Side-chain edits in a minibinder against a PTS EIIA domain protein

The target is a PTS EIIA type-1 domain-containing protein from Lactobacillales.

Target sequence: MFNFLKKHKVNWQPKTFLAPTDGEVVTIDAVPDPVFSQKAMGDGFGIKPAQDKIYSPVSGTVTMIADTLHGIGLRTDDGEDILVHMGIDTVELKGEPFKVHVSTGDKITAGQELATMNRQLVQEKGKDTTIIIVVTNSLDTGQHVTLDQTGHVAVNDVVAHLTN

Starting minibinder: SRLYRLNEVVTPEEAVEILEERGYKAEIIEEIDPAQLHPGRIIYKFKVSKNGKEIEQEASDRLTYGDVLEIAEKVD

Predicted starting complex, target first:
Amino acid sequence: MFNFLKKHKVNWQPKTFLAPTDGEVVTIDAVPDPVFSQKAMGDGFGIKPAQDKIYSPVSGTVTMIADTLHGIGLRTDDGEDILVHMGIDTVELKGEPFKVHVSTGDKITAGQELATMNRQLVQEKGKDTTIIIVVTNSLDTGQHVTLDQTGHVAVNDVVAHLTN
Amino acid sequence: SRLYRLNEVVTPEEAVEILEERGYKAEIIEEIDPAQLHPGRIIYKFKVSKNGKEIEQEASDRLTYGDVLEIAEKVD
Repeated sequence: MFNFLKKHKVNWQPKTFLAPTDGEVVTIDAVPDPVFSQKAMGDGFGIKPAQDKIYSPVSGTVTMIADTLHGIGLRTDDGEDILVHMGIDTVELKGEPFKVHVSTGDKITAGQELATMNRQLVQEKGKDTTIIIVVTNSLDTGQHVTLDQTGHVAVNDVVAHLTN
Repeated sequence: SRLYRLNEVVTPEEAVEILEERGYKAEIIEEIDPAQLHPGRIIYKFKVSKNGKEIEQEASDRLTYGDVLEIAEKVD
């Protein structure tokens, strides 16, 4: 009776991250891009996706969609700036693998569909499909991202949380 | 040398000076503009060495004194 409603809103708490897709969660330092893995864009984590649909890891507001559609910026009510970066070096694909289902200014709920990434096309173009979630203002706030689990997860599993 | 707080943001040039004063060789070898992904920010790539060990480290323009000390520890 309540399962459908819980599917859309249950289990997101401020300062936590839901898995944005089915896949394998990895620590940020295992992401094969030194800018991200060395936290120059902030602290976060990676997920190697097992499906093409990408869901919001947090509730908040869409603040940016990259012109090439590979990155979506979100801002939580607590003021965290979240970048959802789809793939590695995928800016070079000029938007071709991506369909973004939200617009700048939209209010979003954790678990809401954000985008579709055509993983087969990304792989055919020789690019890594890893999705990177970073808190871009964590360098300013001193927050860190602590993984609650690694390895295989399903969309909307709680996978990480913010600590000071 | 002057005193820094651990959370004090330093310029990339100050970061090089801090490392050099502590006996490391250091230089900025690349600047990366993240563009729309993080507007108004610059990412610097540092090359830092001491005693035959060398690393390359990316860091934001929000690099703190504490971050510089952590970079030095990776070379030690």

All structures here come from a model, and every effect on binding is predicted from them rather than measured.

What does H38->M do to the starting design? The binder's H38 sits in a loop, against target M41 and T136, and hydrogen bonds to the T136 backbone.

Result: Predicted affinity increases greatly, and this variant becomes the incumbent, the design that further edits build on. M38 gives up the hydrogen bond, keeps both neighbours and reaches target L139, while binder L37 gains contact with target M41. A nonpolar side chain probably suits this greasy patch better than histidine.

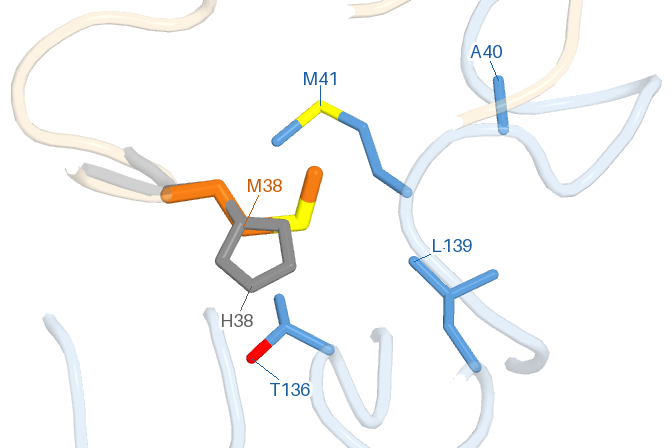
H38->M beside target M41, T136 and L139, with the old side chain in gray, the new one in orange and target residues in blue. Here and below, any dashes link polar atoms that lie close in one sampled model; the text goes by what most predictions agree on, which may be fewer bonds.

How does A59->L fare? A59, on the binder's third strand, only grazes target A40.

Result: The edit is predicted to be harmless but no help, so the incumbent stays. Leucine also just brushes A40, suggesting that its extra bulk finds little to rest on.

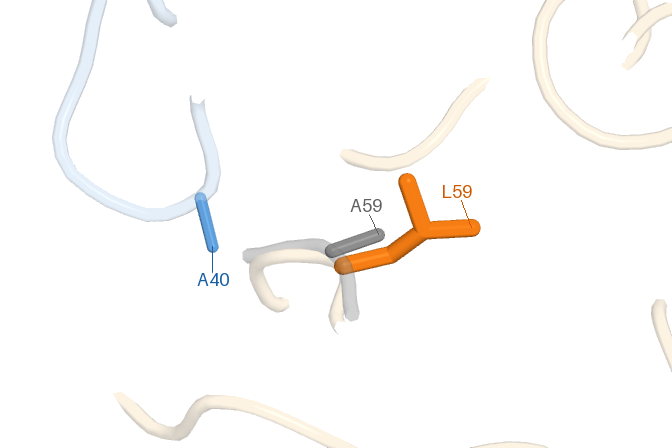
A59->L near target A40.

What happens with Q36->M? This binder loop glutamine lies against target A66 and D67, hydrogen bonding to both the backbone and side chain of D67.

Result: Predicted affinity decreases. Methionine touches target M64, A66 and D67 but makes neither hydrogen bond. Nonpolar contact apparently cannot replace the polar attachment here.

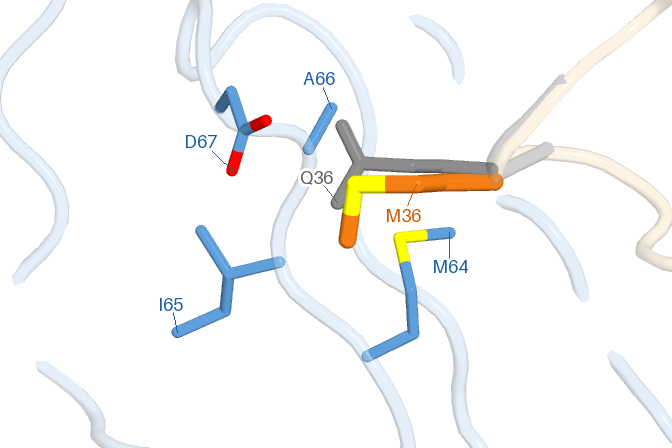
Q36->M with target M64, I65, A66 and D67.

And Q36->E, which puts a negative charge on a similarly shaped side chain beside target A66 and D67?

Result: Predicted affinity is essentially unchanged, and Q36 stays. Glutamate keeps the bond to the D67 backbone but loses the one to its side chain, now a nearby like charge. Binder L37 also leaves target M41. Since all this is tolerated, the backbone bond may be the one that counts.

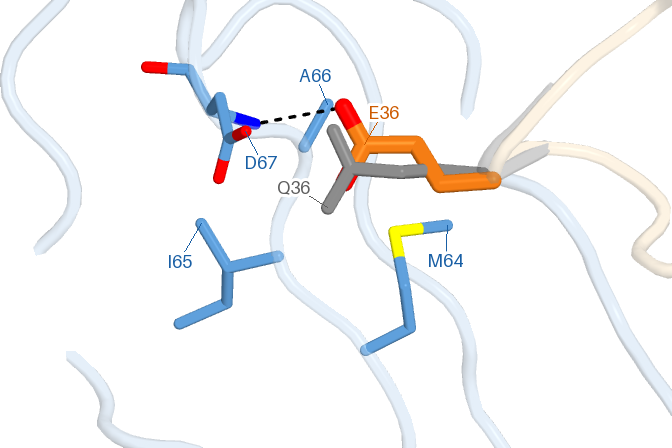
Q36->E alongside target residues M64 to D67.

What about Q36->Y, placing an aromatic ring where glutamine bonds to target D67?

Result: This is predicted to be very harmful. The model cannot place the binder reliably, so there are no new contacts to interpret. The ring may simply be too bulky for the space glutamine occupies.

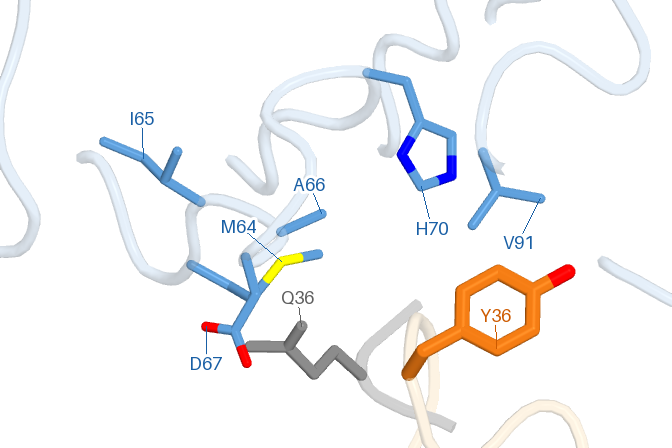
Q36->Y with target M64, A66, D67, H70 and V91.

What does E58->Y change? E58, on the binder's third strand, rests on target P34 and V35 and makes a backbone hydrogen bond to target Q38.

Result: Predicted affinity increases sharply, and the incumbent now carries H38->M + E58->Y. Tyrosine keeps the same partners and the backbone bond, though binder L37 loses touch with target M41. The likely gain is in the quality of contact, as a ring can cover proline and valine without bringing a charge against them.

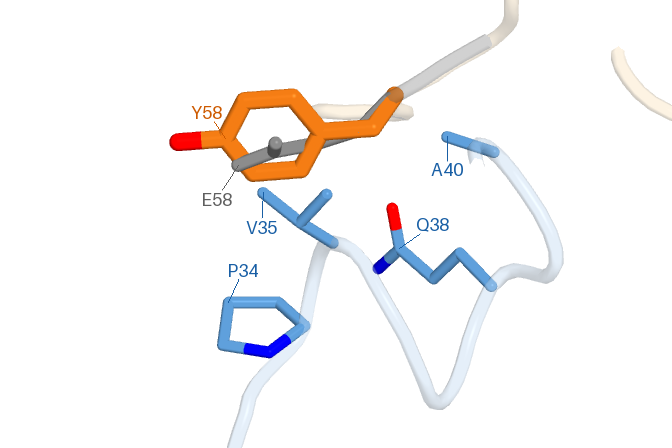
E58->Y next to target P34, V35 and Q38.

Does M38->L matter? The incumbent's methionine nestles among target M41, T136 and L139.

Result: The swap is predicted to be harmless, with no gain, so M38 is kept. Leucine touches M41 and T136 but not L139. This suggests that methionine's advantage over histidine owes more to its nonpolar character than to reaching L139.

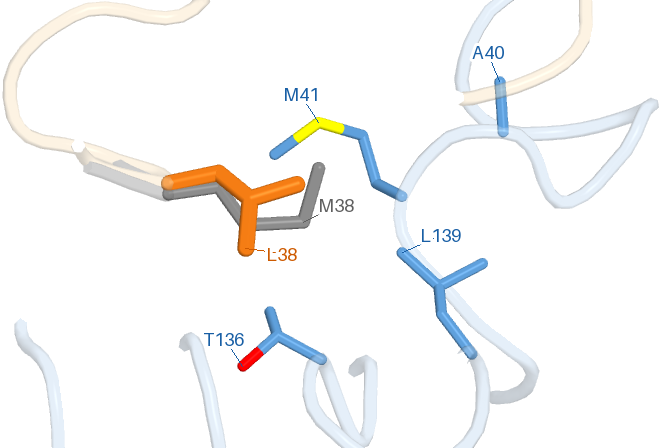
M38->L among target M41, T136 and L139.

What follows from I43->S? I43, on the binder's second strand, presses against target A40 and M41.

Result: There is a large decrease in predicted affinity. Serine hydrogen bonds to the A40 backbone but loses M41, and binder M38 leaves target L139. New contacts elsewhere with target Q38 and A40 do not compensate, probably because so small and polar a residue leaves the hydrophobic patch poorly covered.

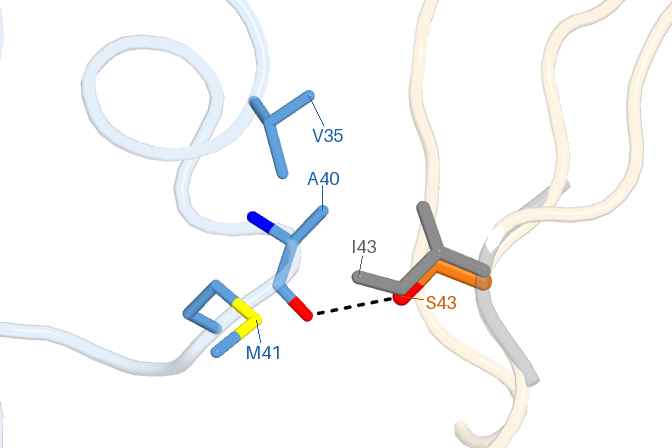
I43->S with target V35, A40 and M41.

How about S60->E? This small serine on the binder's third strand touches target L139.

Result: The edit is predicted to be harmful. Glutamate still meets L139, but binder M38 and R62 both lose it, while binder L37 regains target M41. A larger side chain may crowd its neighbours away from L139.

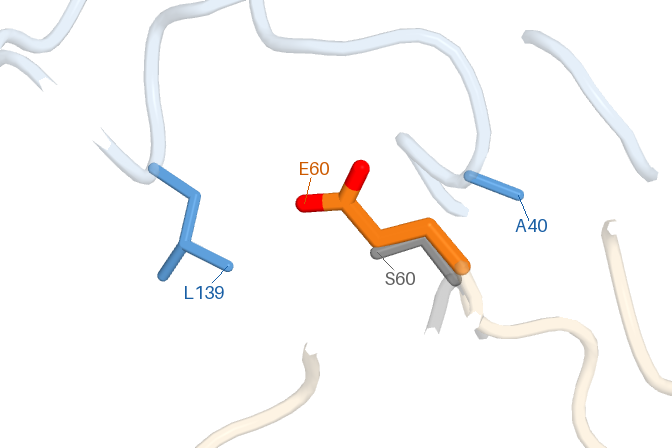
S60->E near target A40 and L139.

What does I43->Q do, offering a longer polar side chain where isoleucine meets target A40 and M41?

Result: Predicted affinity decreases steeply. Glutamine holds A40 but misses M41, even as binder Y58 and S60 add contacts with target Q38 and A40, respectively. Length alone seems no substitute for isoleucine's hydrophobic fit.

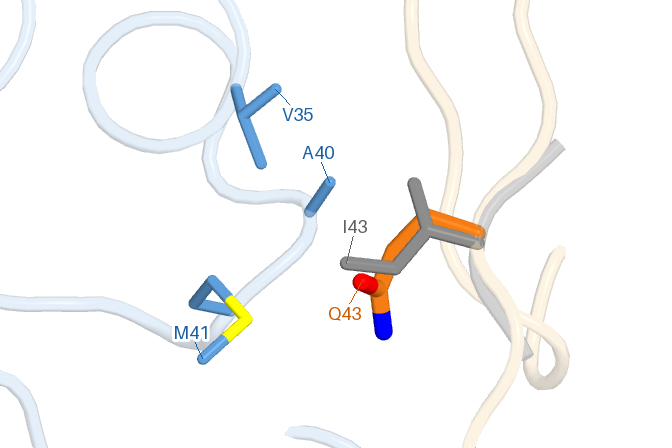
I43->Q beside target V35, A40 and M41.

What happens when R41->E reverses a charge? R41, in a binder loop, forms a salt bridge with target D140.

Result: The reversal is predicted to be harmful. Glutamate finds no lasting partner, and binder M38 and S60 slip off target L139, although binder L37 picks up target M41. Losing the favourable charge pair is the simplest explanation.

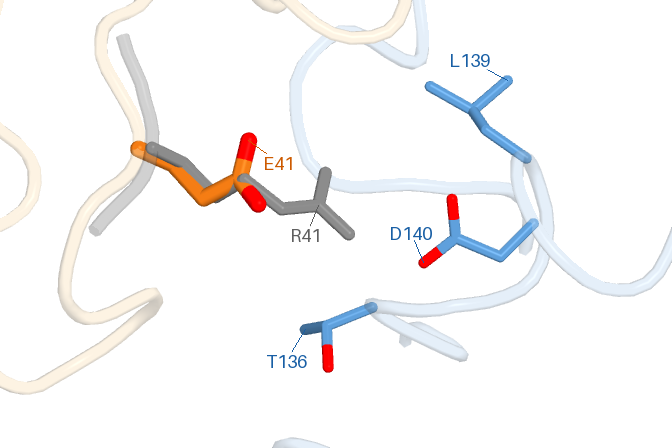
R41->E with target T136, L139 and D140.

How does S60->I fare, replacing the serine beside target L139 with a branched hydrophobic residue?

Result: Predicted affinity decreases. Isoleucine touches L139, and binder L37 and Q57 gain contacts with target M41 and Q38, respectively, but binder M38 and R62 again lose L139. With charged and nonpolar replacements behaving alike, size looks like the problem.

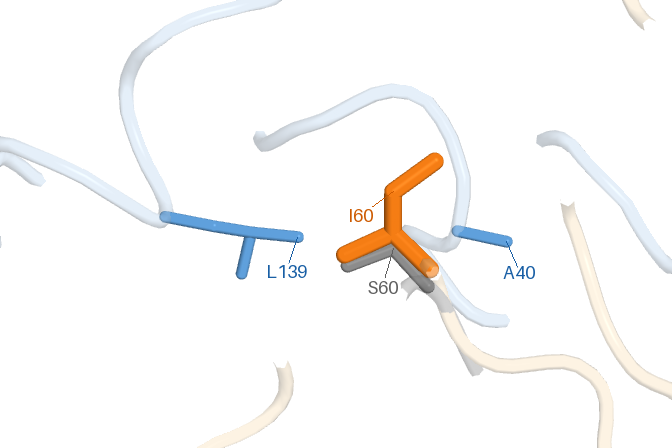
S60->I next to target A40 and L139.

What is the effect of Y58->K? The incumbent's tyrosine lies over target P34 and V35, with a backbone bond to target Q38.

Result: Lysine is predicted to be strongly harmful. It keeps the same partners, so the contacts alone do not explain the drop. Both charged residues tried here trail tyrosine badly, which points to a preference for a broad, uncharged surface.

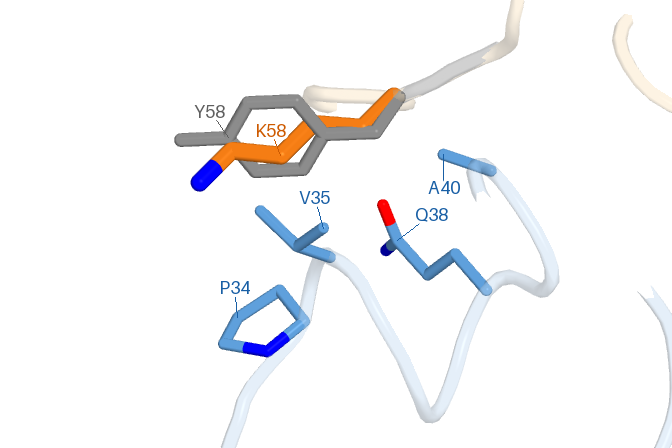
Y58->K beside target P34, V35 and Q38.

And I43->Y, which sets a large ring where isoleucine contacts target A40 and M41?

Result: Predicted affinity decreases by a wide margin. Tyrosine keeps both partners and adds target V35. Binder L37 and S60 gain contacts too, but the binder's P34 comes off target M41. Taken with serine and glutamine, this suggests that the site needs a compact hydrophobic shape, and that touching more residues need not mean fitting better.

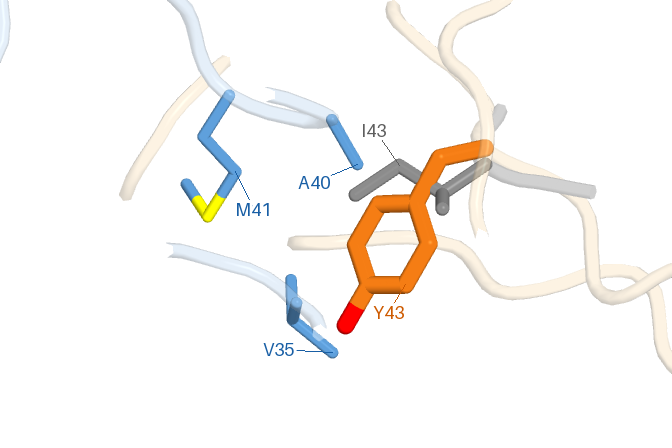
I43->Y among target V35, A40 and M41.

Does I32->M make a difference? I32, on the binder's first strand, makes only glancing contact with target V35.

Result: Predicted affinity holds about level, and the incumbent stands. Methionine settles more fully against V35, but this contact appears to contribute little.

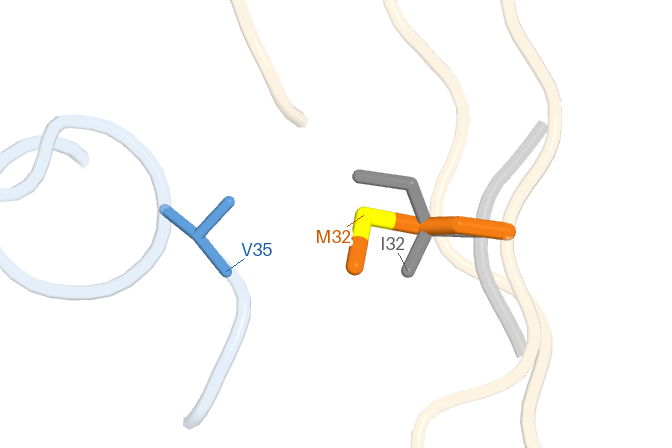
I32->M near target V35.

What comes of L37->Y? This binder loop leucine leans on L83, in a target strand.

Result: The edit is predicted to be harmful. The binder shifts, and tyrosine instead meets target D33, V35, F36 and M41, hydrogen bonding to D33. Binder Q36 trades target A66 and the D67 backbone for H70 and V91, and binder P34 leaves target M41. The ring seems to win its contacts at the expense of the loop's original seating.

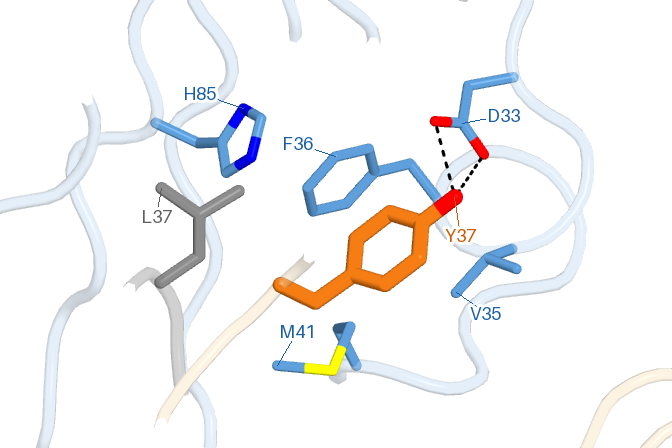
L37->Y with target D33, V35, F36, M41 and H85, the old binder overlaid on the new pose.

What does R41->P do, putting a rigid residue in place of the arginine paired with target D140?

Result: Predicted affinity decreases greatly. Proline touches target M41, the salt bridge is gone and the binder moves. Its P34 loses target M41 and its Q36 loses target A66 and the D67 backbone, despite new contacts elsewhere with target M64 and V35. Proline probably adds a distorted loop to the cost of the missing charge.

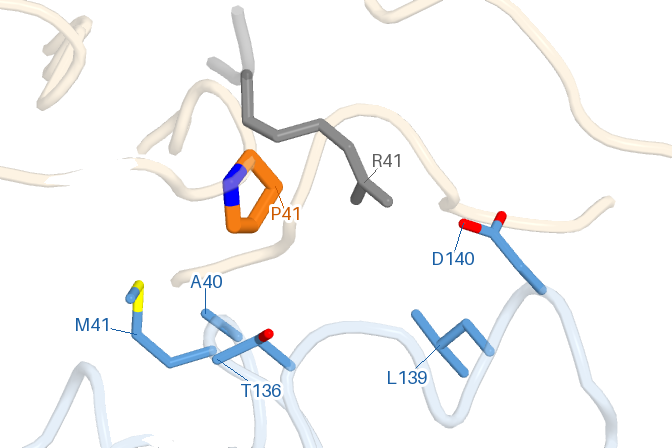
R41->P with target M41, T136, L139 and D140.

The best design overall carries H38->M + E58->Y, with a confidently modelled interface and much higher predicted affinity than the start.

Final sequence: SRLYRLNEVVTPEEAVEILEERGYKAEIIEEIDPAQLMPGRIIYKFKVSKNGKEIEQYASDRLTYGDVLEIAEKVD

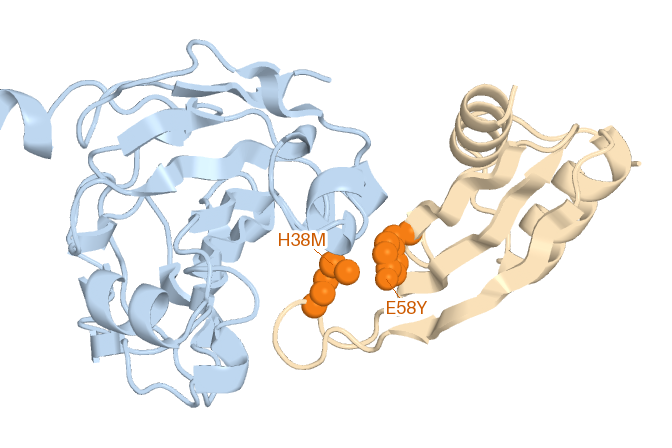
The whole final complex, with the target in pale blue, the binder in pale orange and the side chains from H38->M + E58->Y as orange spheres.

Against this target, the predictions favor well-fitted hydrophobic contacts supported by a few polar ones. Binder position 38 does well with methionine or leucine against target M41 and T136, and position 58 with tyrosine over target P34 and V35. Position 43 prefers compact isoleucine on target A40 and M41, and position 37 prefers leucine on target L83. On the polar side, glutamine or glutamate at binder position 36 bonds to the target's D67 backbone, and arginine at position 41 pairs with target D140. Binder R62 also pairs with D140 and binder P34 rests on target M41, though neither is varied here.

In the binder, the predictions argue against charge at 58, polar or bulky aromatic residues at 43, and enlarging the serine at 60. They also disfavor giving up the backbone hydrogen bond from 36 or the salt bridge from 41, and unsettling the loop with tyrosine at 36 or 37 or proline at 41.